# Designing a minibinder against RimP

The target is ribosome maturation factor RimP from a Spirochaetaceae bacterium.

Target sequence: MTGETLEDRIFSQVEPIVEGSGMQLVDVRAQIVRDALRVHIVLFRDSGVGINDCAEIHRMVVPLLEAASPDRDLSIEVGSPGIERSIRLPREYRVFLGKGVRILSKSQAEWIGGIIDSCDENSVVVRSGEESTTIQYSDIQKARLDDSQEV

Starting binder sequence: QNKGRYFVIVIFHSEDGHYALVMYISFKDEEKAKKMDEFIEKYDFDKMSEEEAKKVLKEFREKFDKLR

The two are predicted to dock like this:
Amino acid sequence: MTGETLEDRIFSQVEPIVEGSGMQLVDVRAQIVRDALRVHIVLFRDSGVGINDCAEIHRMVVPLLEAASPDRDLSIEVGSPGIERSIRLPREYRVFLGKGVRILSKSQAEWIGGIIDSCDENSVVVRSGEESTTIQYSDIQKARLDDSQEV
Amino acid sequence: QNKGRYFVIVIFHSEDGHYALVMYISFKDEEKAKKMDEFIEKYDFDKMSEEEAKKVLKEFREKFDKLR
């Protein structure tokens, strides 16, 4: 509890709602900008996330956030990850197992493309054909989903 | 609208169905909500490409951030 960020608290509150609706919570971004609270919630499901799914989560989340910030202007976004989403956090690789990705390595200064084949606390394995590359999260400069890798 | 708050809802989904977004903004100040609504009412997202819509949404977010 001590040391939790606003994002961590919101993530913890929202995650059971998302999972109860049969989806996975990819990420929550939250920031206070000139006394307004802005929250962005990203949902994922293998079969896809549609507008009705976003609206369902939105309806359940709005009262919770309004109650938590009764005097702030609010912006609450609920959406799907988009096909070229930039991957921000290590946990996202587990959510996106089997999806195509491009990763820019800090140490190699090159893009590595393939399928997210496996991951653990420290690294992700990207497969391209019969070749696999293990990339430490600390060596990732940029990463984004790339469905062109899924051929 | 809810007593004590005024809100604007924006809904966007791509033609191919791979991207969806519901955005809700709310204010205690009705004039702020009117300004945001007037901005977004100029656009018909159903007639826009995903790229065009994302540009408008970026401007909308920037306007929300600056509206104090």

All structures and binding effects described here are predicted by computation, not measured in a laboratory.

## The binder's second strand and its flanks

The first variant edits the binder with R5H and R61N, and comes out far behind the start in the prediction. Originally, loop residue R5 forms a salt bridge with target E66 and hydrogen bonds to the backbone of target P70 and R72, while helical R61 pairs with target E77. The variant cannot be placed reliably, perhaps because neither replacement has arginine's reach or dependable charge.

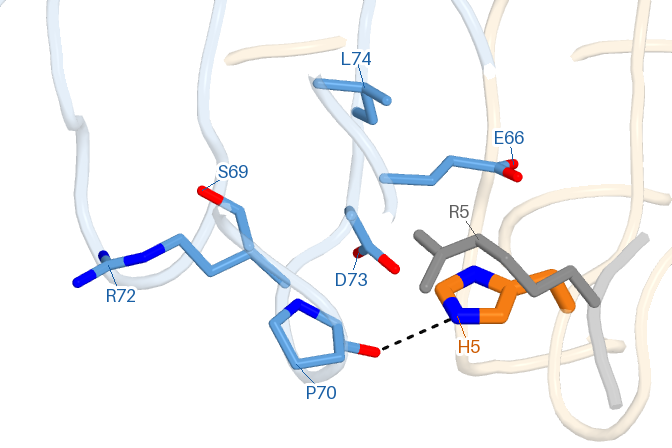
R5H near target E66, P70 and R72, with the old side chain gray, the new one orange and target residues blue. In every panel, a dashed line is a polar contact in that particular model; the text follows the consensus of the predictions, so the two can differ.

Y19H with M23R also falls far behind, leaving the start as the running best. Binder Y19 lies in a loop against target G82, and M23, on the second strand, rests on target E77. An arginine might seem suited to that acid, but no dependable pose emerges to show what either edit does.

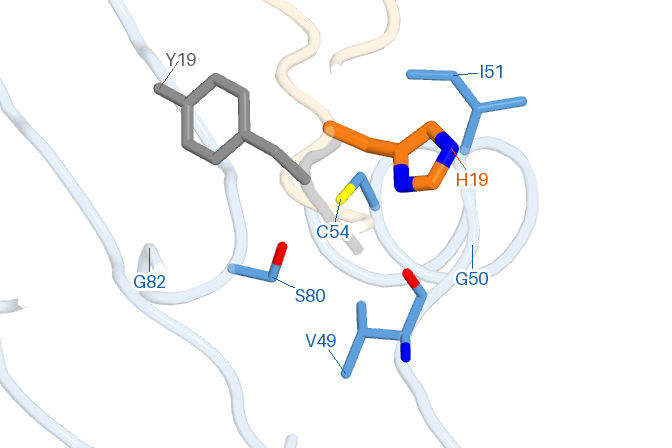
Y19H near target I51, S80 and G82.

Combining Y24L, F39Y and R68Q puts the design ahead in the prediction, and all three edits carry forward. On the strand, L24 keeps the tyrosine's backbone pairing with target I76 and contact with target V62, but gives up target H58 and E66. Binder S26 now hydrogen-bonds to that glutamate. Loop residue Q68 trades a salt bridge to target D73 for a hydrogen bond and also touches target A36. Position 39 makes no lasting target contact. No edit can be credited alone.

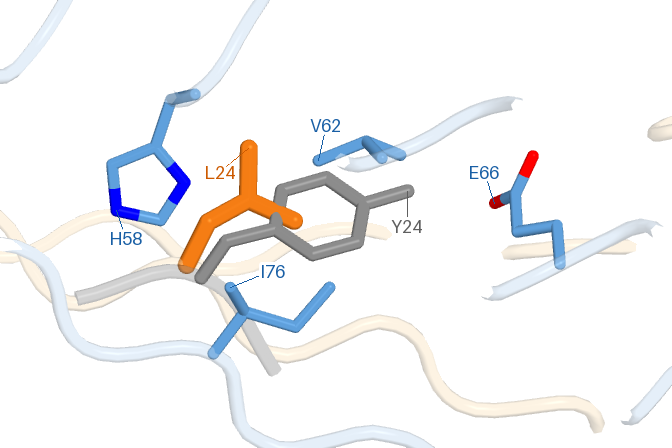
Y24L beside target H58, V62, E66 and I76.

## The loops and second helix

With R5Q and E50Q, the prediction drops far behind the new running best. Binder Q5 hydrogen-bonds to target E66 but loses arginine's bonds to the backbone of target P70 and R72. In the second helix, E50 accepts a hydrogen bond from the backbone of target I83, whereas Q50 only grazes that loop. Charged groups may hold these exposed backbone sites better than neutral amides.

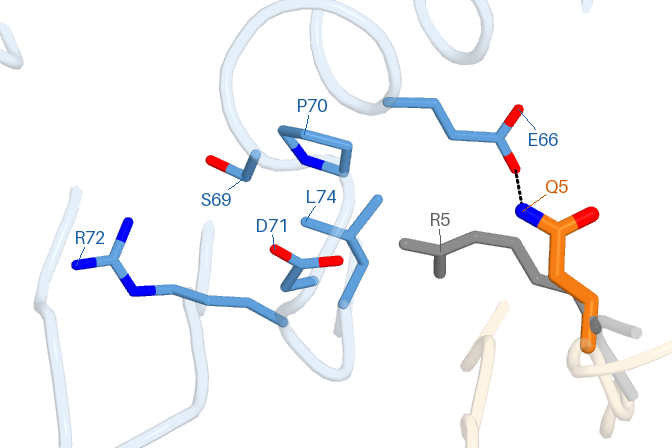
R5Q beside target E66, P70 and R72.

The variant carrying Y19W, K28G and E50M lands far behind, with no trustworthy pose. Binder Y19 and E50 normally meet the target loop at G82, and loop residue K28 bonds to the backbone of target P70. Glycine and methionine cannot reproduce those side-chain hydrogen bonds, and tryptophan may crowd the site.

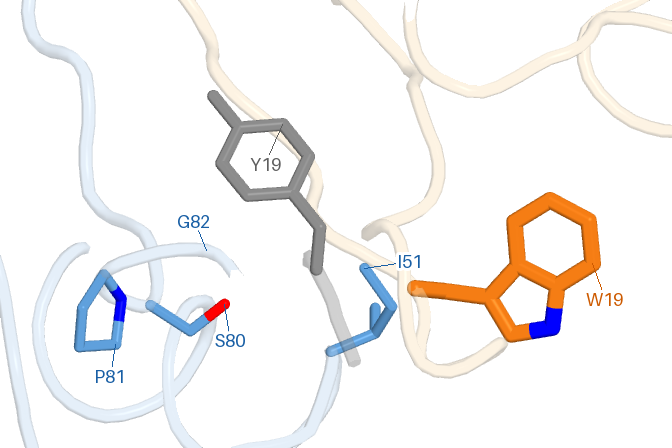
Y19W near target S80, P81 and G82, with the variant laid onto the earlier design's pose.

A20I and L57R together come out behind. On the strand, I20 adds target V49 to alanine's contacts with target G50 and I51. Helical R57 gains a hydrogen bond to target H40 and a salt bridge to target E77, where leucine had no steady partner. Meanwhile, binder V22 loses target I51, and S26 loses its bond to target E66. New contacts evidently need not improve the whole.

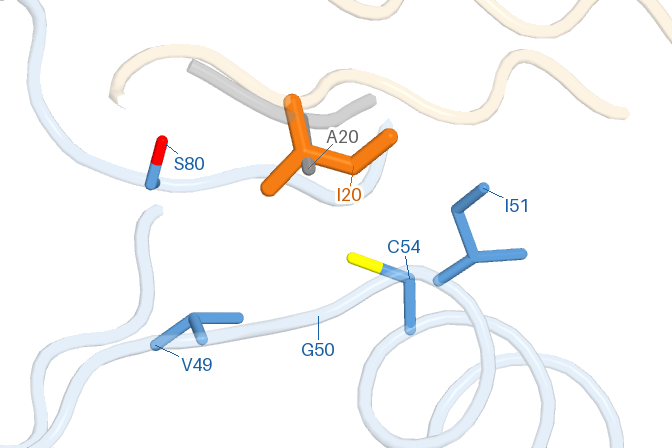
A20I among target V49, G50, I51 and S80.

The prediction places L21R, F27K and Q68Y far behind and cannot settle on a pose. Strand residue L21 only brushes the target, but binder F27 and Q68 both contact target D73. Offering that acid a lysine is not enough in this combination, and the responsible edit is unclear.

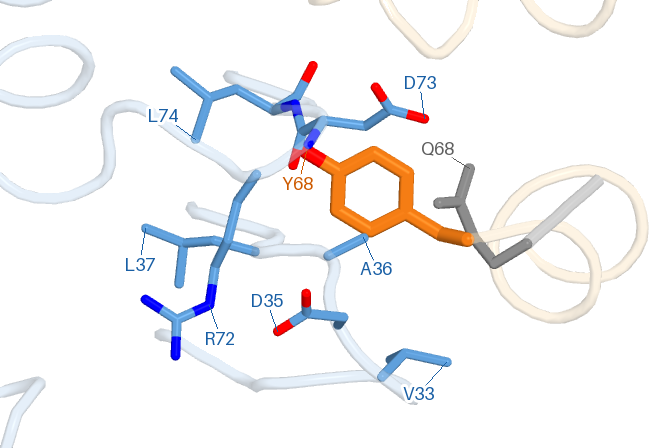
Q68Y near target A36 and D73, with the variant laid onto the earlier design's pose.

Y19H returns alongside I25S, and the pair finishes far behind. Binder H19 keeps contact with target G82 and bonds to the backbone of target I83, while binder E50 loses both interactions. On the strand, S25 scarcely reaches target S75, which isoleucine covers. Serine's small size and weaker strand preference may contribute.

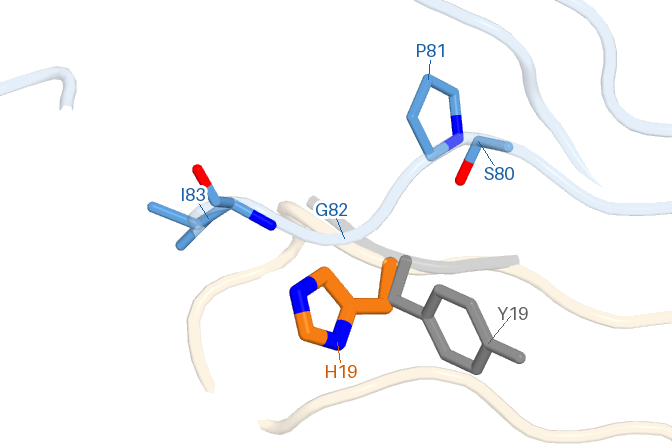
Y19H beside target G82 and I83.

N2S with D65L likewise comes out far behind, without a reliable pose. Binder N2 has no steady target partner, whereas helical D65 forms a salt bridge with target R38. Leucine cannot balance that charge, making D65L the likelier cause.

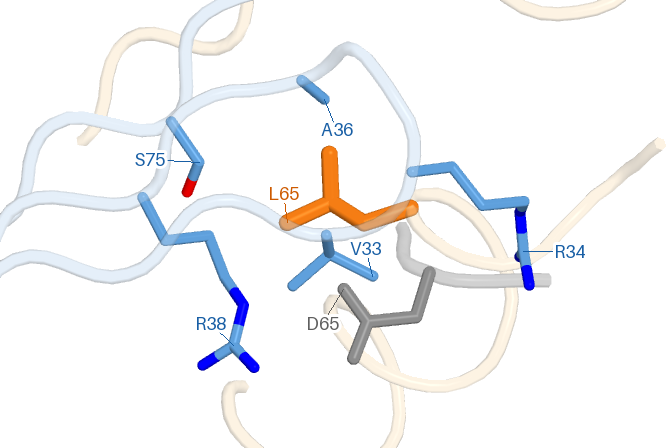
D65L near target V33 and R38, with the variant laid onto the earlier design's pose.

Far behind, too, is the combination of F27Y, E50N and R61K. Binder Y27 still meets target D73, and K61 preserves the salt bridge to target E77, though it also presses against positively charged target R38. The shorter N50 loses glutamate's hold on target G82 and I83, a plausible cost despite the conservative changes elsewhere.

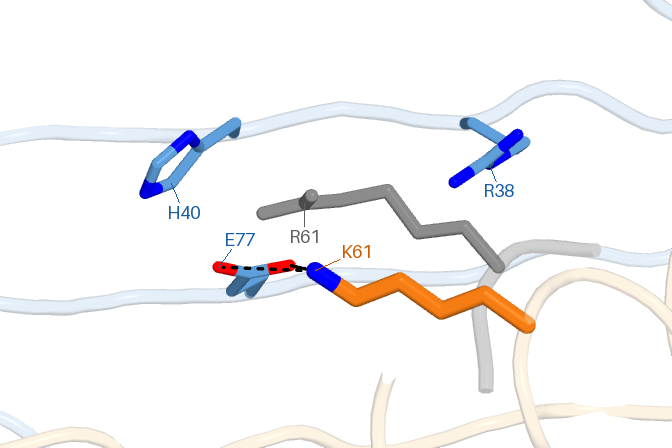
R61K near target R38, H40 and E77.

## Side chains along the paired strands

A20V with I25F comes out ahead in the prediction and becomes the running best. Binder V20 retains alanine's backbone bonds to target S80 and extends its packing to target V49 and C54. F25 covers target S75, as isoleucine does. Both new residues suit a strand, and fuller packing may explain the gain, which comes even though binder E50 lets go of the target loop.

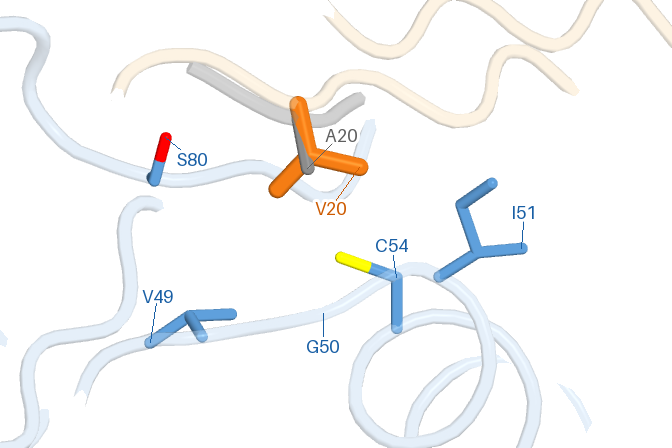
A20V among target V49, G50, I51, C54 and S80.

Adding L21M and L57Q moves the prediction ahead again, and both edits are kept. Where leucine barely reaches, binder M21 lies against target H40 and E77, probably helped by its long, flexible side chain. Q57 has no steady target contact. Binder E50 regains its hold on target G82 and I83, while V20 loses target I51 and C54.

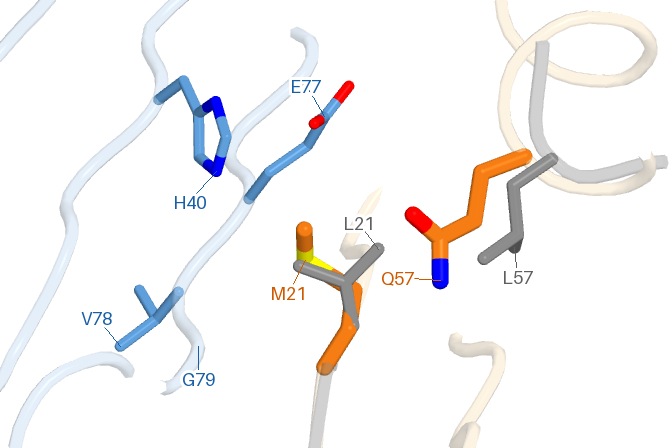
L21M and L57Q, with target H40, E77, V78 and G79.

## Around target E66 and the strand edge

R5E, F27Y and D65G leave the design far behind the running best. Binder E5 puts a negative charge beside target E66 and loses arginine's bonds to the backbone of target S69, P70 and R72. G65 abandons target V33 and R38, while Y27 stays on target D73. Repulsion and the lost salt bridge are both plausible causes.

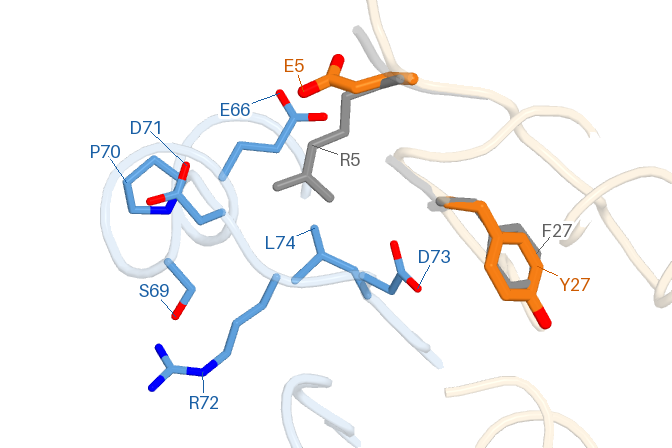
R5E and F27Y, with target E66, P70, R72 and D73.

The strand edits F25L, S26A and F27Y come out behind. Binder L25 and Y27 keep their predecessors' partners, target S75 and D73. A26 preserves backbone pairing with target L74 but lacks the hydroxyl that bonds to target E66, and binder R5 and F7 also lose their packing against that glutamate. This loosening may account for the decline.

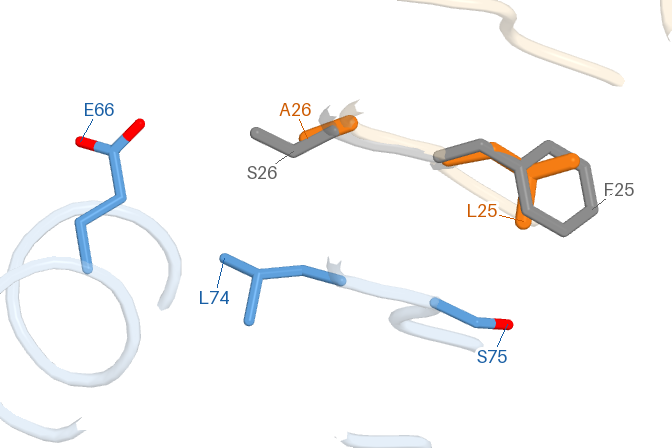
S26A and F25L beside target E66, L74 and S75.

Pairing L24F with E50R also trails in the prediction. Binder F24 adds packing against target H58 and I76 to leucine's contact with target V62. R50, however, hardly touches target I83 and loses the backbone hydrogen bond. The extra aromatic surface apparently does not compensate, though the two effects are not separated.

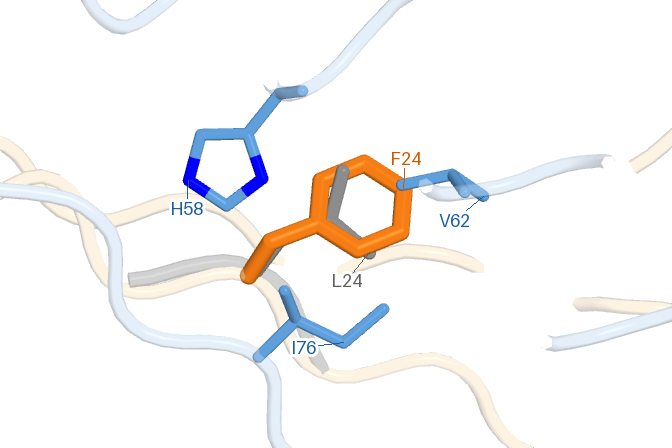
L24F beside target H58, V62 and I76.

For V20L with R61W, the prediction is again behind. Binder L20 keeps the backbone bonds to target S80 and exchanges target V49 for I51 and C54. W61 lies against target V33 and R38, giving up the salt bridge to target E77. That lost charge pairing is a plausible cost.

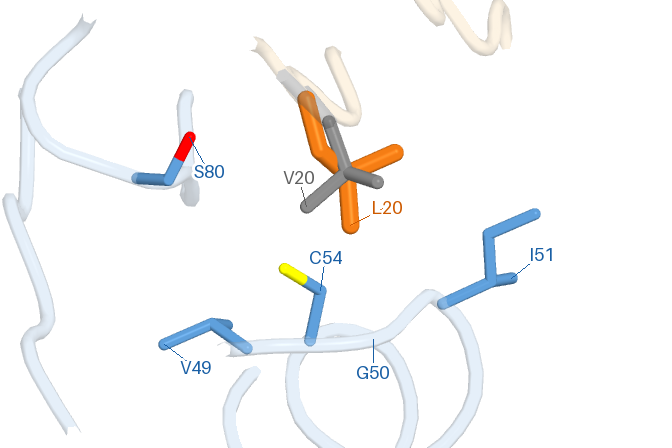
V20L among target V49, G50, I51, C54 and S80.

F7R and L24G come out about level, so the running best stands. On the first strand, binder R7 keeps phenylalanine's contact with target V62 and forms a salt bridge with target E66. G24 loses its packing on target V62 but still pairs with target I76, and gains a backbone bond to target H58. The new polar contacts may offset the missing side chain.

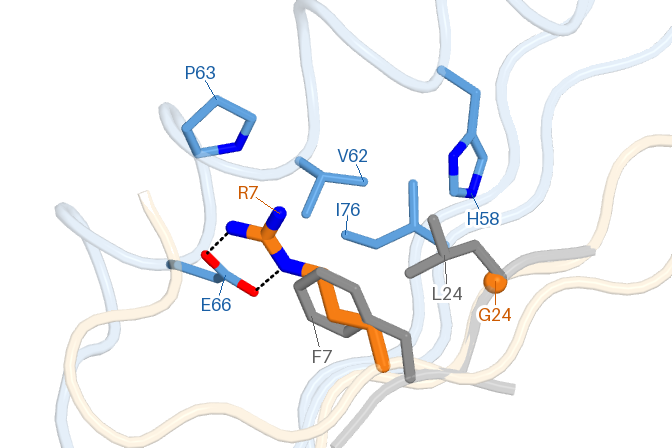
L24G and F7R near target H58, V62, E66 and I76.

The prediction is also about even for F12L, Y19F and V20I, which are not carried forward. Binder position 12 has no steady target contact before or after. F19 only skims target G82, where tyrosine packs, and I20 shifts from target V49 and G50 to I51 while keeping its backbone bonds. Isoleucine thus appears tolerable here, despite its earlier showing alongside L57R.

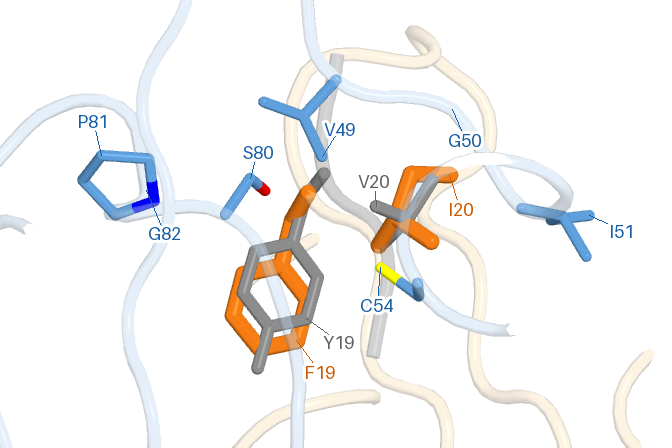
V20I and Y19F near target V49, I51, S80 and G82.

## What the target asks of a binder

The best design carries A20V, L21M, Y24L, I25F, F39Y, L57Q and R68Q. It comes out far ahead of the start in the prediction, with a confidently modelled interface.

Final binder sequence: QNKGRYFVIVIFHSEDGHYVMVMLFSFKDEEKAKKMDEYIEKYDFDKMSEEEAKKVQKEFREKFDKLQ

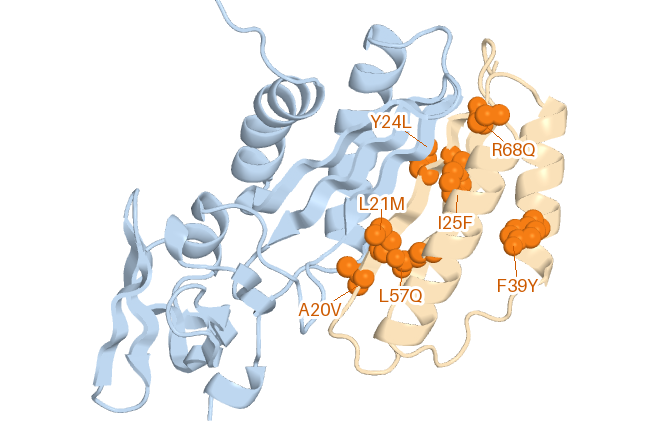
The final complex, with the target pale blue, the binder pale orange and side chains that differ from the start as orange spheres.

The predictions favor a binder strand whose backbone at positions 20, 22, 24 and 26 pairs with target S80, V78, I76 and L74. Its preferred side chains are largely nonpolar: valine or possibly isoleucine at 20, methionine at 21, leucine at 24 and phenylalanine at 25 and 27. Position 24 can be smaller, at least alongside R7. Serine at 26 supplies a hydrogen bond to target E66.

Around this strand, the predictions favor binder R5 for the target backbone at S69, P70 and R72, Y19 and E50 for the target loop at G82, R61 for target E77, D65 for target R38 and Q68 for target D73. Binder F64 covers the target surface around A36 and S75, but is never varied.

Edits always come in groups, so these preferences remain inferences. The predictions argue against replacing binder R5, E50, R61 or D65, placing an acid beside target E66, or adding bulk at the expense of established polar contacts.